# Side-chain recognition between a nanobody and an integrase

The target was a tyrosine-type recombinase/integrase from *Aeromonas veronii*.

Target sequence: MPLSDITARQAKYTGKPQKLSDEKGLFLLVNQSGKYWRLKYRYGGKEKMLALGVYPEVSLKEARTKRDDARRLLAEGVDPGLLRKQSKAANRLASENSFEVLAREWHQSQLALWSPGHATRVIESLEMDAFPDLGLVPVAELTAPMMLDALRKVEKRGGY

Starting nanobody, numbered sequentially along the chain: DVQLVESGGGSVQAGGSLRLSCAASGKLRSFRYMGWFRQAPGKEREGVAAGSTYNGNTYYADSVKGRFTVSLDNAENTVYLQMNSLKPEDTALYYCAAARGIPLLPLSAFMYDYWGQGTQVTVSS

Modelled complex:
């Protein structure tokens, strides 16, 4: 029998974790800390579990939609849990290779060649004119128009 | 809180055009990707088009390539879907969505964190 909004709202922690089942592998886990949407699924002959959010921030309707999105991936042969893990790793790598990170590494590599005054002016110009717009952008996603816009801001101020 | 509000839906004859808009409550570049999804009655939600807020990369479902164009206006914090040569099969509730991280599958709804309420598009024969 599918879970109702009323049952989800009224569910309380009774001293031990409870699982309130919906359909197609979705359930609400009720424990001391709160109420959590989970999707139980199989992939490659193994049973797996996927977190889909926290009740009531994620409603029963939203949880069912998230379940269906995940199950569509399963129908296409994609493990949604693995995809989430891979996406987190890709995003961490992109953050580690952002324009600001690489520009600061470049600046450090130049310190032996520059006077202290010149070194300071270069990094201050980057902090003022480039990093606000470009700093968080992964280098692989930088475009010529983005770089031109940043350079035009430096030209307007007569920057160093 | 993030809000996405779609507009521009309506009824149109086959072969016609519509342009959908999605107004974001904050800056588009606080997200990595914006996407358009659709759901016809009795069907699962499917990806239509997606675009990067940073570098302009776009992705399209095969069923809409050459007919639909996604575009982003970072200055106005608005995403558009231009739909040309509309077919009855395009009839659906169209959703705008946003992803904070890079979606490894840009047209998978699973990759998107924030969603609008949808705008109805009806294409009659």
């Amino acid at each position: 029998m599918p879970l109702s909004d009323i049952t989800a709202r009224q569910a309380k922690y009774t001293g031990k974790p409870q699982k309130l089942s919906d359909e197609k592998g979705l359930f609400l886990l009720v424990n001391q800390s709160g109420k959590y949407w989970r999707l139980k699924y199989r992939y490659g002959g193994k049973e797996k579990m996927l977190a889909l959010g926290v009740y009531p921030e994620v409603s029963l309707k939203e949880a069912r939609t998230k379940r269906d999105d995940a199950r569509r991936l399963l129908a296409e042969g994609v493990d949604p849990g693995l995809l989430r893990k891979q996406s987190k790793a890709a995003n961490r790598l992109a953050s580690e290779n952002s324009f600001e990170v690489l520009a600061r590494e470049w600046h450090q590599s130049q310190l032996a060649l520059w006077s202290p005054g010149h070194a300071t002016r270069v990094i201050e110009s980057l902090e003022m004119d480039a990093f606000p717009d470009l700093g968080l952008v992964p280098v692989a996603e930088l475009t010529a128009p983005m770089m031109l816009d940043a350079l035009r801001k430096v030209e307007k101020r007569g920057g160093y | 809180d993030v809000q996405l509000v779609e507009s521009g839906g309506g009824s149109v004859q086959a072969g016609g055009s519509l342009r959908l808009s999605c107004a974001a409550s904050g800056k588009l570049r606080s997200f990595r990707y914006m996407g358009w999804f659709r759901q016809a009655p009795g069907k699962e939600r499917e990806g239509v088009a997606a675009g990067s807020t940073y570098n302009g990369n776009t992705y399209y479902a095969d069923s809409v390539k050459g007919r639909f164009t996604v575009s982003l206006d970072n200055a106005e914090n608005t995403v558009y879907l231009q739909m040309n040569s509309l077919k009855p099969e395009d009839t659906a509730l169209y959703y705008c969505a946003a992803a904070r991280g890079i979606p490894l599958l840009p047209l998978s709804a699973f990759m998107y964190d924030y969603w609008g309420q949808g705008t109805q598009v009806t294409v009659s024969s």

Every structure and binding outcome below rests on computation rather than measurement.

## 1. L105->R

The prediction for L105->R, in the binder's CDR3, was stronger binding than the starting design. Leucine had packed against target V78 and L83. Arginine kept the L83 contact and formed a salt bridge with target E76, which probably outweighed small losses at binder R32 and I102. This variant became the parent, the design on which further substitutions were made.

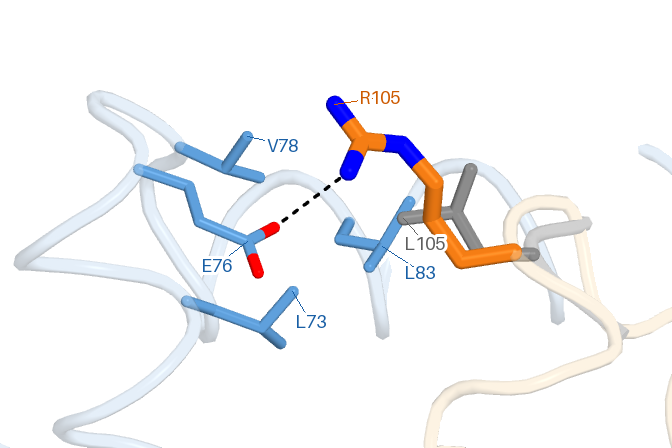
L105->R beside target E76, V78 and L83, with the old side chain gray, the new one orange and target residues blue. In every panel, a dashed line is a polar contact in that particular model; only those that persist from model to model count as bonds in the text.

## 2. L104->Y

With L104->Y in CDR3, binding was expected to fall far below the parent's. Leucine had rested on L83, Q86 and S87 of a target helix. Tyrosine retained only Q86, and binder F110 lost contact with target R84. The larger ring apparently fitted this surface poorly, and the parent was kept.

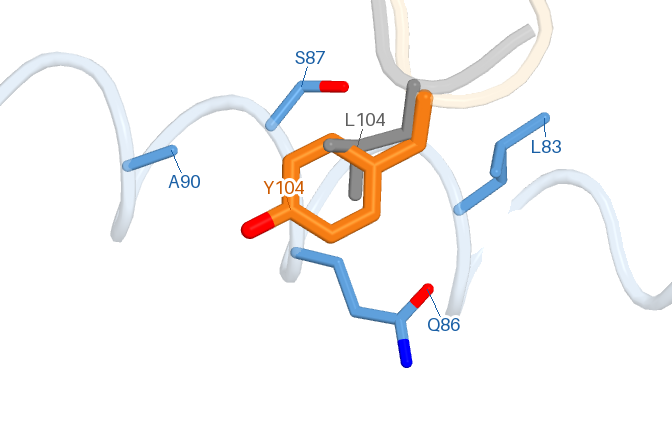
L104->Y near target L83, Q86 and S87.

## 3. I102->L and A109->V

The CDR3 variant carrying I102->L and A109->V looked, as modelled, like a much worse binder than the parent. Leucine kept a backbone hydrogen bond to target S87 but lost isoleucine's packing on A90 and N91.

Valine still touched target D69, and both it and binder S108 gained hydrogen bonds there, but binder R45 lost its salt bridge to D69. Either substitution could have been responsible, and neither was retained.

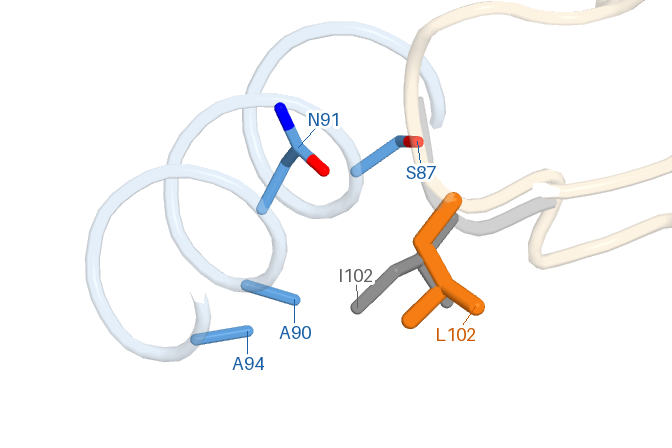
I102->L near target S87, A90 and N91.

## 4. Y54->N and M111->F

Predicted binding was impaired under Y54->N in CDR2 and M111->F in CDR3. Asparagine traded tyrosine's packing on the target loop L136–P138 for a hydrogen bond to E141. Phenylalanine added target S87 to methionine's L83 contact, but binder L104 lost S87 and R105 lost L83. Lost loop packing or crowding in CDR3 may have been the cost, and both substitutions were dropped.

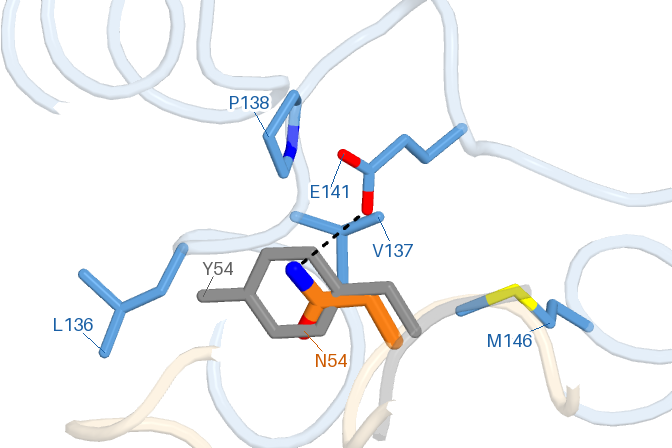
Y54->N near target L136, V137, P138 and E141.

## 5. Y54->I and F110->Y

Together, Y54->I and the CDR3 substitution F110->Y were predicted to be detrimental. Isoleucine touched target V137 and M146 but gave up L136 and P138. Tyrosine preserved phenylalanine's packing on target L50, D69, A70, L73, P80 and R84, adding hydrogen bonds to R84 and the P80 backbone. Those bonds may not have repaid the lost loop contacts or the burial of a hydroxyl. The parent stood.

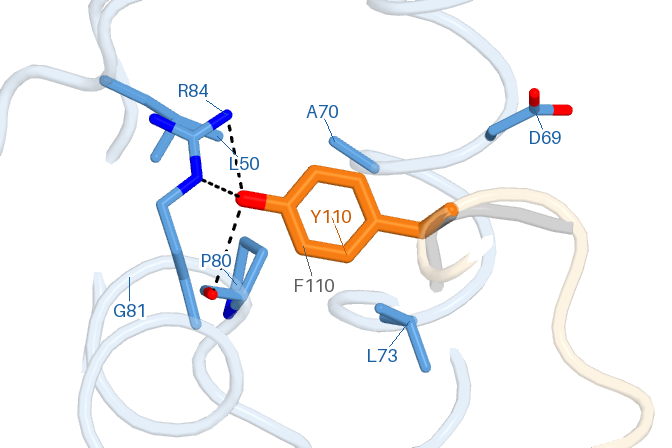
F110->Y among target L50, L73, P80 and R84.

## 6. L104->T and S108->F

For L104->T with S108->F, both in CDR3, the forecast was much weaker binding. Threonine only grazed target L83 and Q86, where leucine had packed closely. Phenylalanine settled on target L73, which serine had scarcely reached, while binder A109 lost D69. Shortening residue 104 was a plausible cause, though not an isolated one, and the pair was discarded.

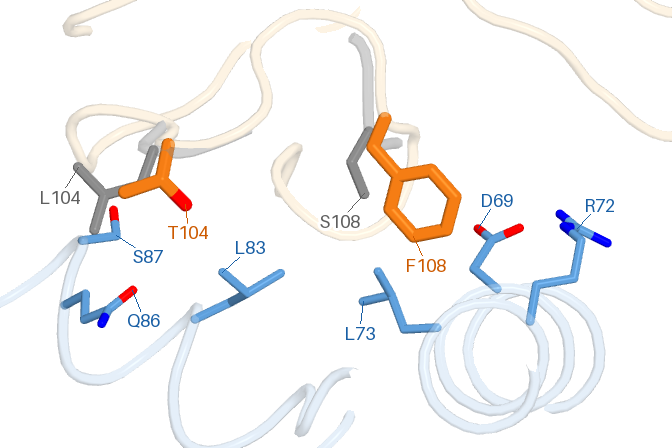
L104->T and S108->F near target L73, L83, Q86 and S87.

## 7. N55->L and I102->F

Once N55->L in CDR2 was combined with I102->F, binding was expected to decrease. Leucine packed on target E141, which asparagine had only brushed, but neighbouring binder Y54 lost L136 and P138. Phenylalanine added a backbone hydrogen bond to target N91 yet lost the packing on A90 and N91. Packing losses at either site could have explained the decline, and the parent remained.

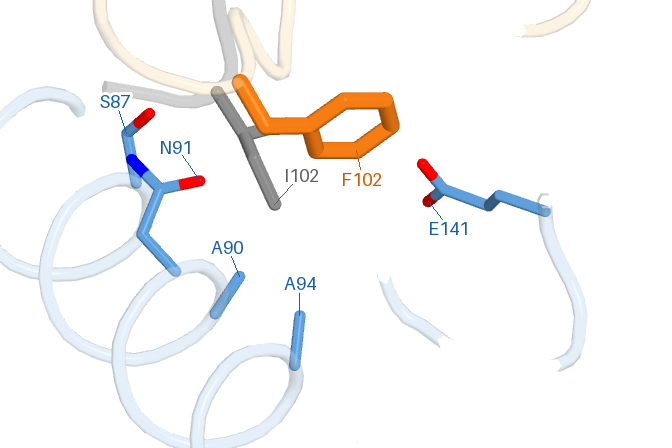
I102->F near target S87, A90 and N91.

## 8. R105->E

The R105->E variant looked like a worse binder than the parent in the prediction. Glutamate still packed on target L83, but the salt bridge to E76 was gone. Together with the earlier gain over leucine, this suggested that positive charge was the useful property here. Arginine stayed.

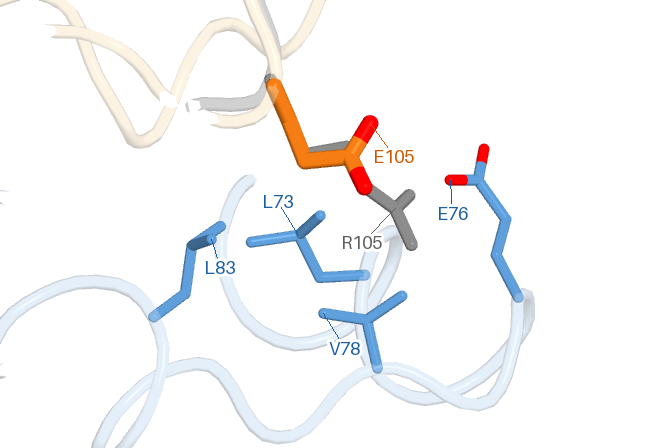
R105->E near target E76 and L83.

## 9. N55->D and F110->Y

Computed binding was severely impaired under N55->D and F110->Y. Aspartate replaced a neutral side chain with a negative one close to target E141. Tyrosine kept phenylalanine's packing, this time without added hydrogen bonds. Binder Y54 also lost target L136, and I102 its packing on N91. Charge repulsion was a likely contributor, although the hydroxyl could not be excluded. Neither change was adopted.

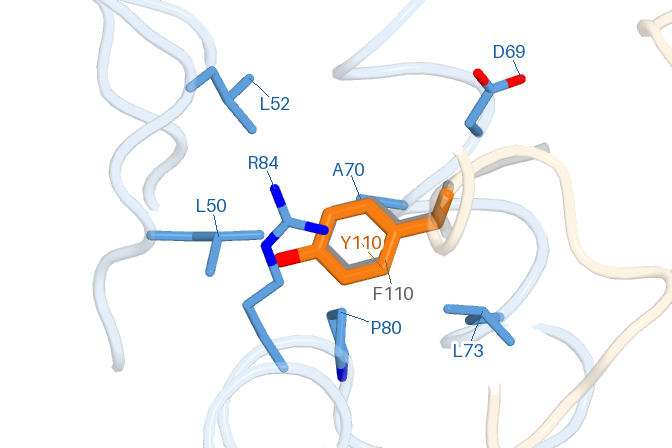
F110->Y among target L50, A70, L73, P80 and R84.

## 10. N55->Y and L104->S

The pairing of N55->Y with L104->S was predicted to be strongly detrimental. Tyrosine gained packing on target V137, P138 and E141 and a hydrogen bond to E141, while binder R32 lost its E141 salt bridge and Y54 lost P138. Serine, like threonine before it, hardly reached target L83 and Q86. This again hinted that position 104 needed leucine's shape, and the parent was kept.

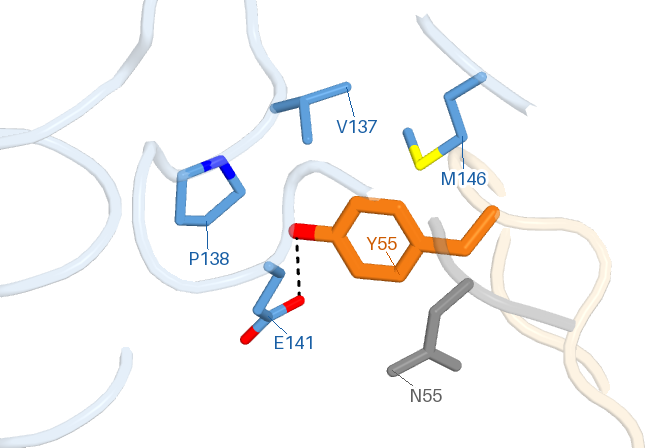
N55->Y near target V137, P138 and E141.

## 11. Y54->R

The prediction for Y54->R was weaker binding. Arginine packed on target L136, V137 and M146 and hydrogen-bonded to the L136 backbone, while binder I102 gained a backbone bond to N91. However, arginine missed target P138, as asparagine and isoleucine had. Aromatic rings pack well against proline, which may explain the preference for tyrosine. Y54 was retained.

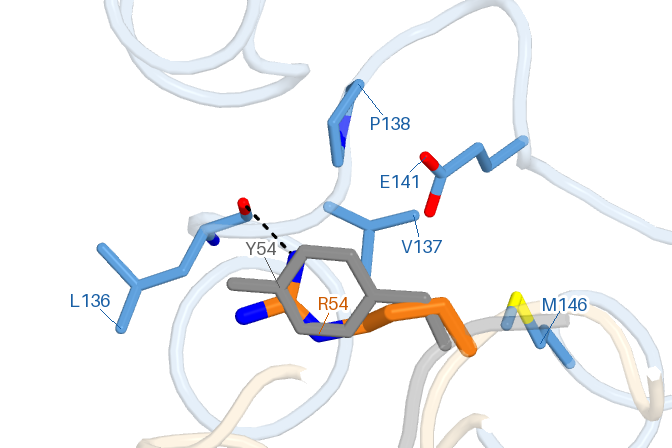
Y54->R near target L136, V137, P138 and M146.

## 12. I102->V and S108->D

With I102->V and S108->D, binding was expected to drop below the parent's. Valine made backbone hydrogen bonds to target S87 and N91 but lacked isoleucine's packing on A90 and N91. Aspartate packed on target L73 while bringing negative charge near E76. Both changes had plausible costs, and neither was carried forward.

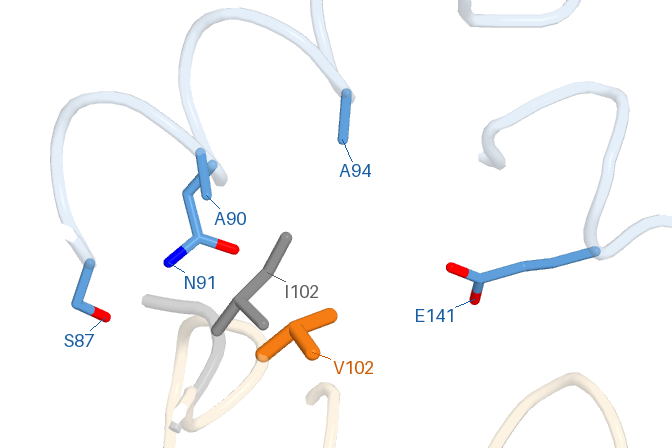
I102->V near target S87, A90 and N91.

## 13. A109->K

The A109->K variant looked, by computation, like a far worse binder. Alanine had packed against target D69. Although lysine might seem a natural partner for aspartate, the complex could not be placed reliably, so its contacts were unknown. A lack of room was one possible reason, and alanine stayed.

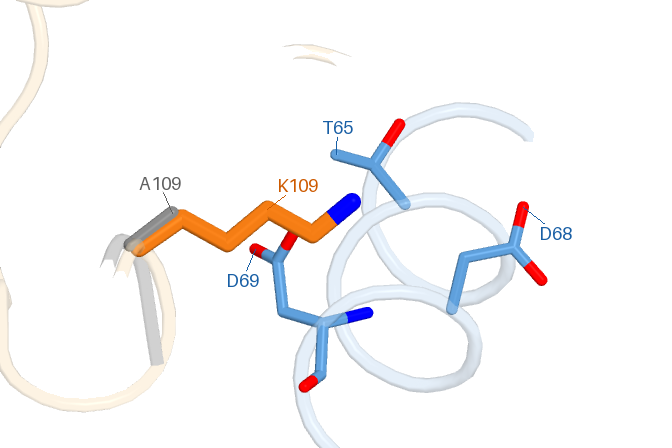
A109->K, laid onto the earlier design's pose, near target T65, D68 and D69.

## 14. R29->L and A109->Y

Predicted binding was greatly impaired under R29->L in CDR1 and A109->Y. Arginine had lightly touched target D133, L136, V137 and M146, and alanine had rested on D69. Again, no trustworthy arrangement of the complex emerged. The effect of R29->L could not be separated, but the result fitted a tight space at position 109. The parent was unchanged.

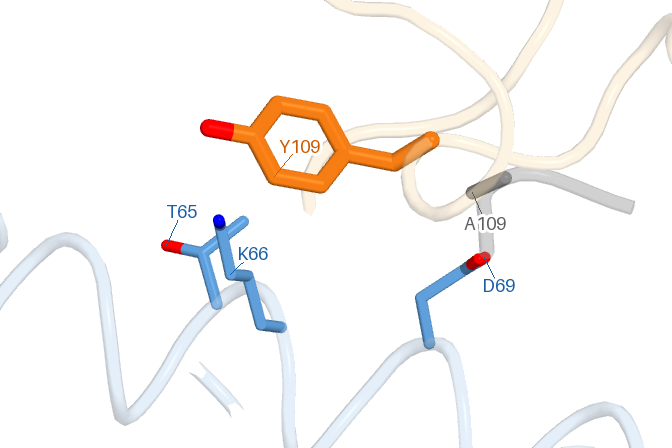
A109->Y near target T65, K66 and D69.

## 15. R32->G and P103->V

Together, R32->G in CDR1 and P103->V in CDR3 were predicted to benefit binding. Glycine gave up a salt bridge to target E141, valine lost proline's faint contact with S87, and neither touched the target consistently. Binder I102 exchanged packing on N91 for a backbone hydrogen bond to it and packing on A94, while Y54 lost L136.

These contacts did not readily explain the gain, although altered loop flexibility might have contributed. Both substitutions were carried forward.

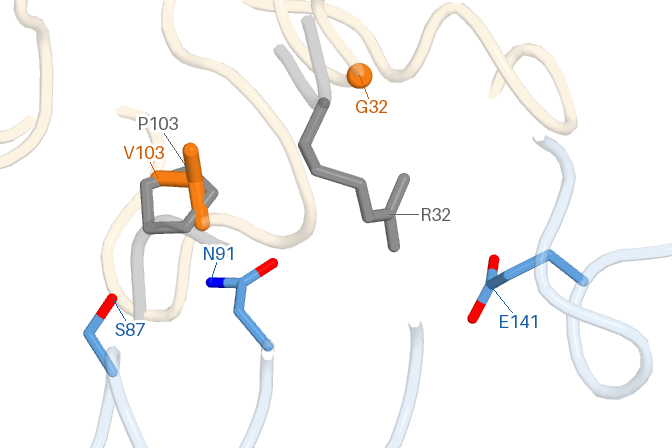
R32->G and P103->V, with target S87, N91 and E141.

## The resulting design

The best design combined L105->R, R32->G and P103->V. It was predicted to bind far better than the start, with a confidently modelled interface.

Final sequence: DVQLVESGGGSVQAGGSLRLSCAASGKLRSFGYMGWFRQAPGKEREGVAAGSTYNGNTYYADSVKGRFTVSLDNAENTVYLQMNSLKPEDTALYYCAAARGIVLRPLSAFMYDYWGQGTQVTVSS

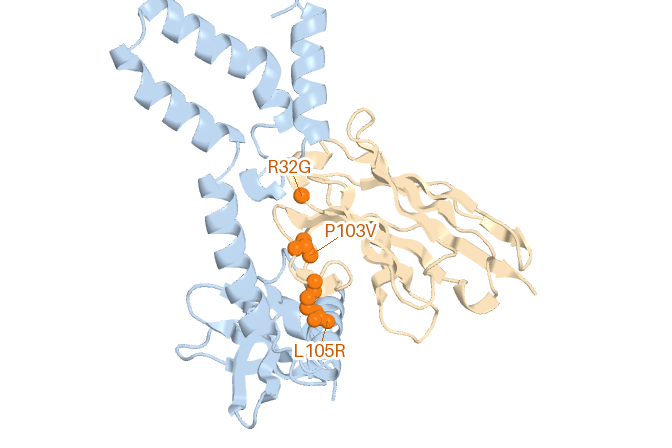
The whole final complex, with the target pale blue, the binder pale orange and side chains that differ from the start as orange spheres.

## What the target wants from a binder

The predictions favored a largely hydrophobic CDR3 against the target's helices. Binder F110 sat among target L50, A70, L73 and P80, while L104 and M111 covered L83, and I102 lay by N91 and A94. Position 105 favored a long, positive side chain reaching target E76, and position 109 a small one against D69.

Outside CDR3, an aromatic Y54 suited target V137 and P138, with neutral, polar N55 hydrogen-bonding to E141. Framework E44 and R45 paired with target R72 and D69. Glycine at 32 and valine at 103 were favored as a pair, for uncertain reasons.

The predictions argued against enlarging residue 109, replacing L104 with a bulky or short polar residue, and placing negative charge near target E76 or E141. Added hydrogen bonds were no assurance of improvement when existing packing was lost.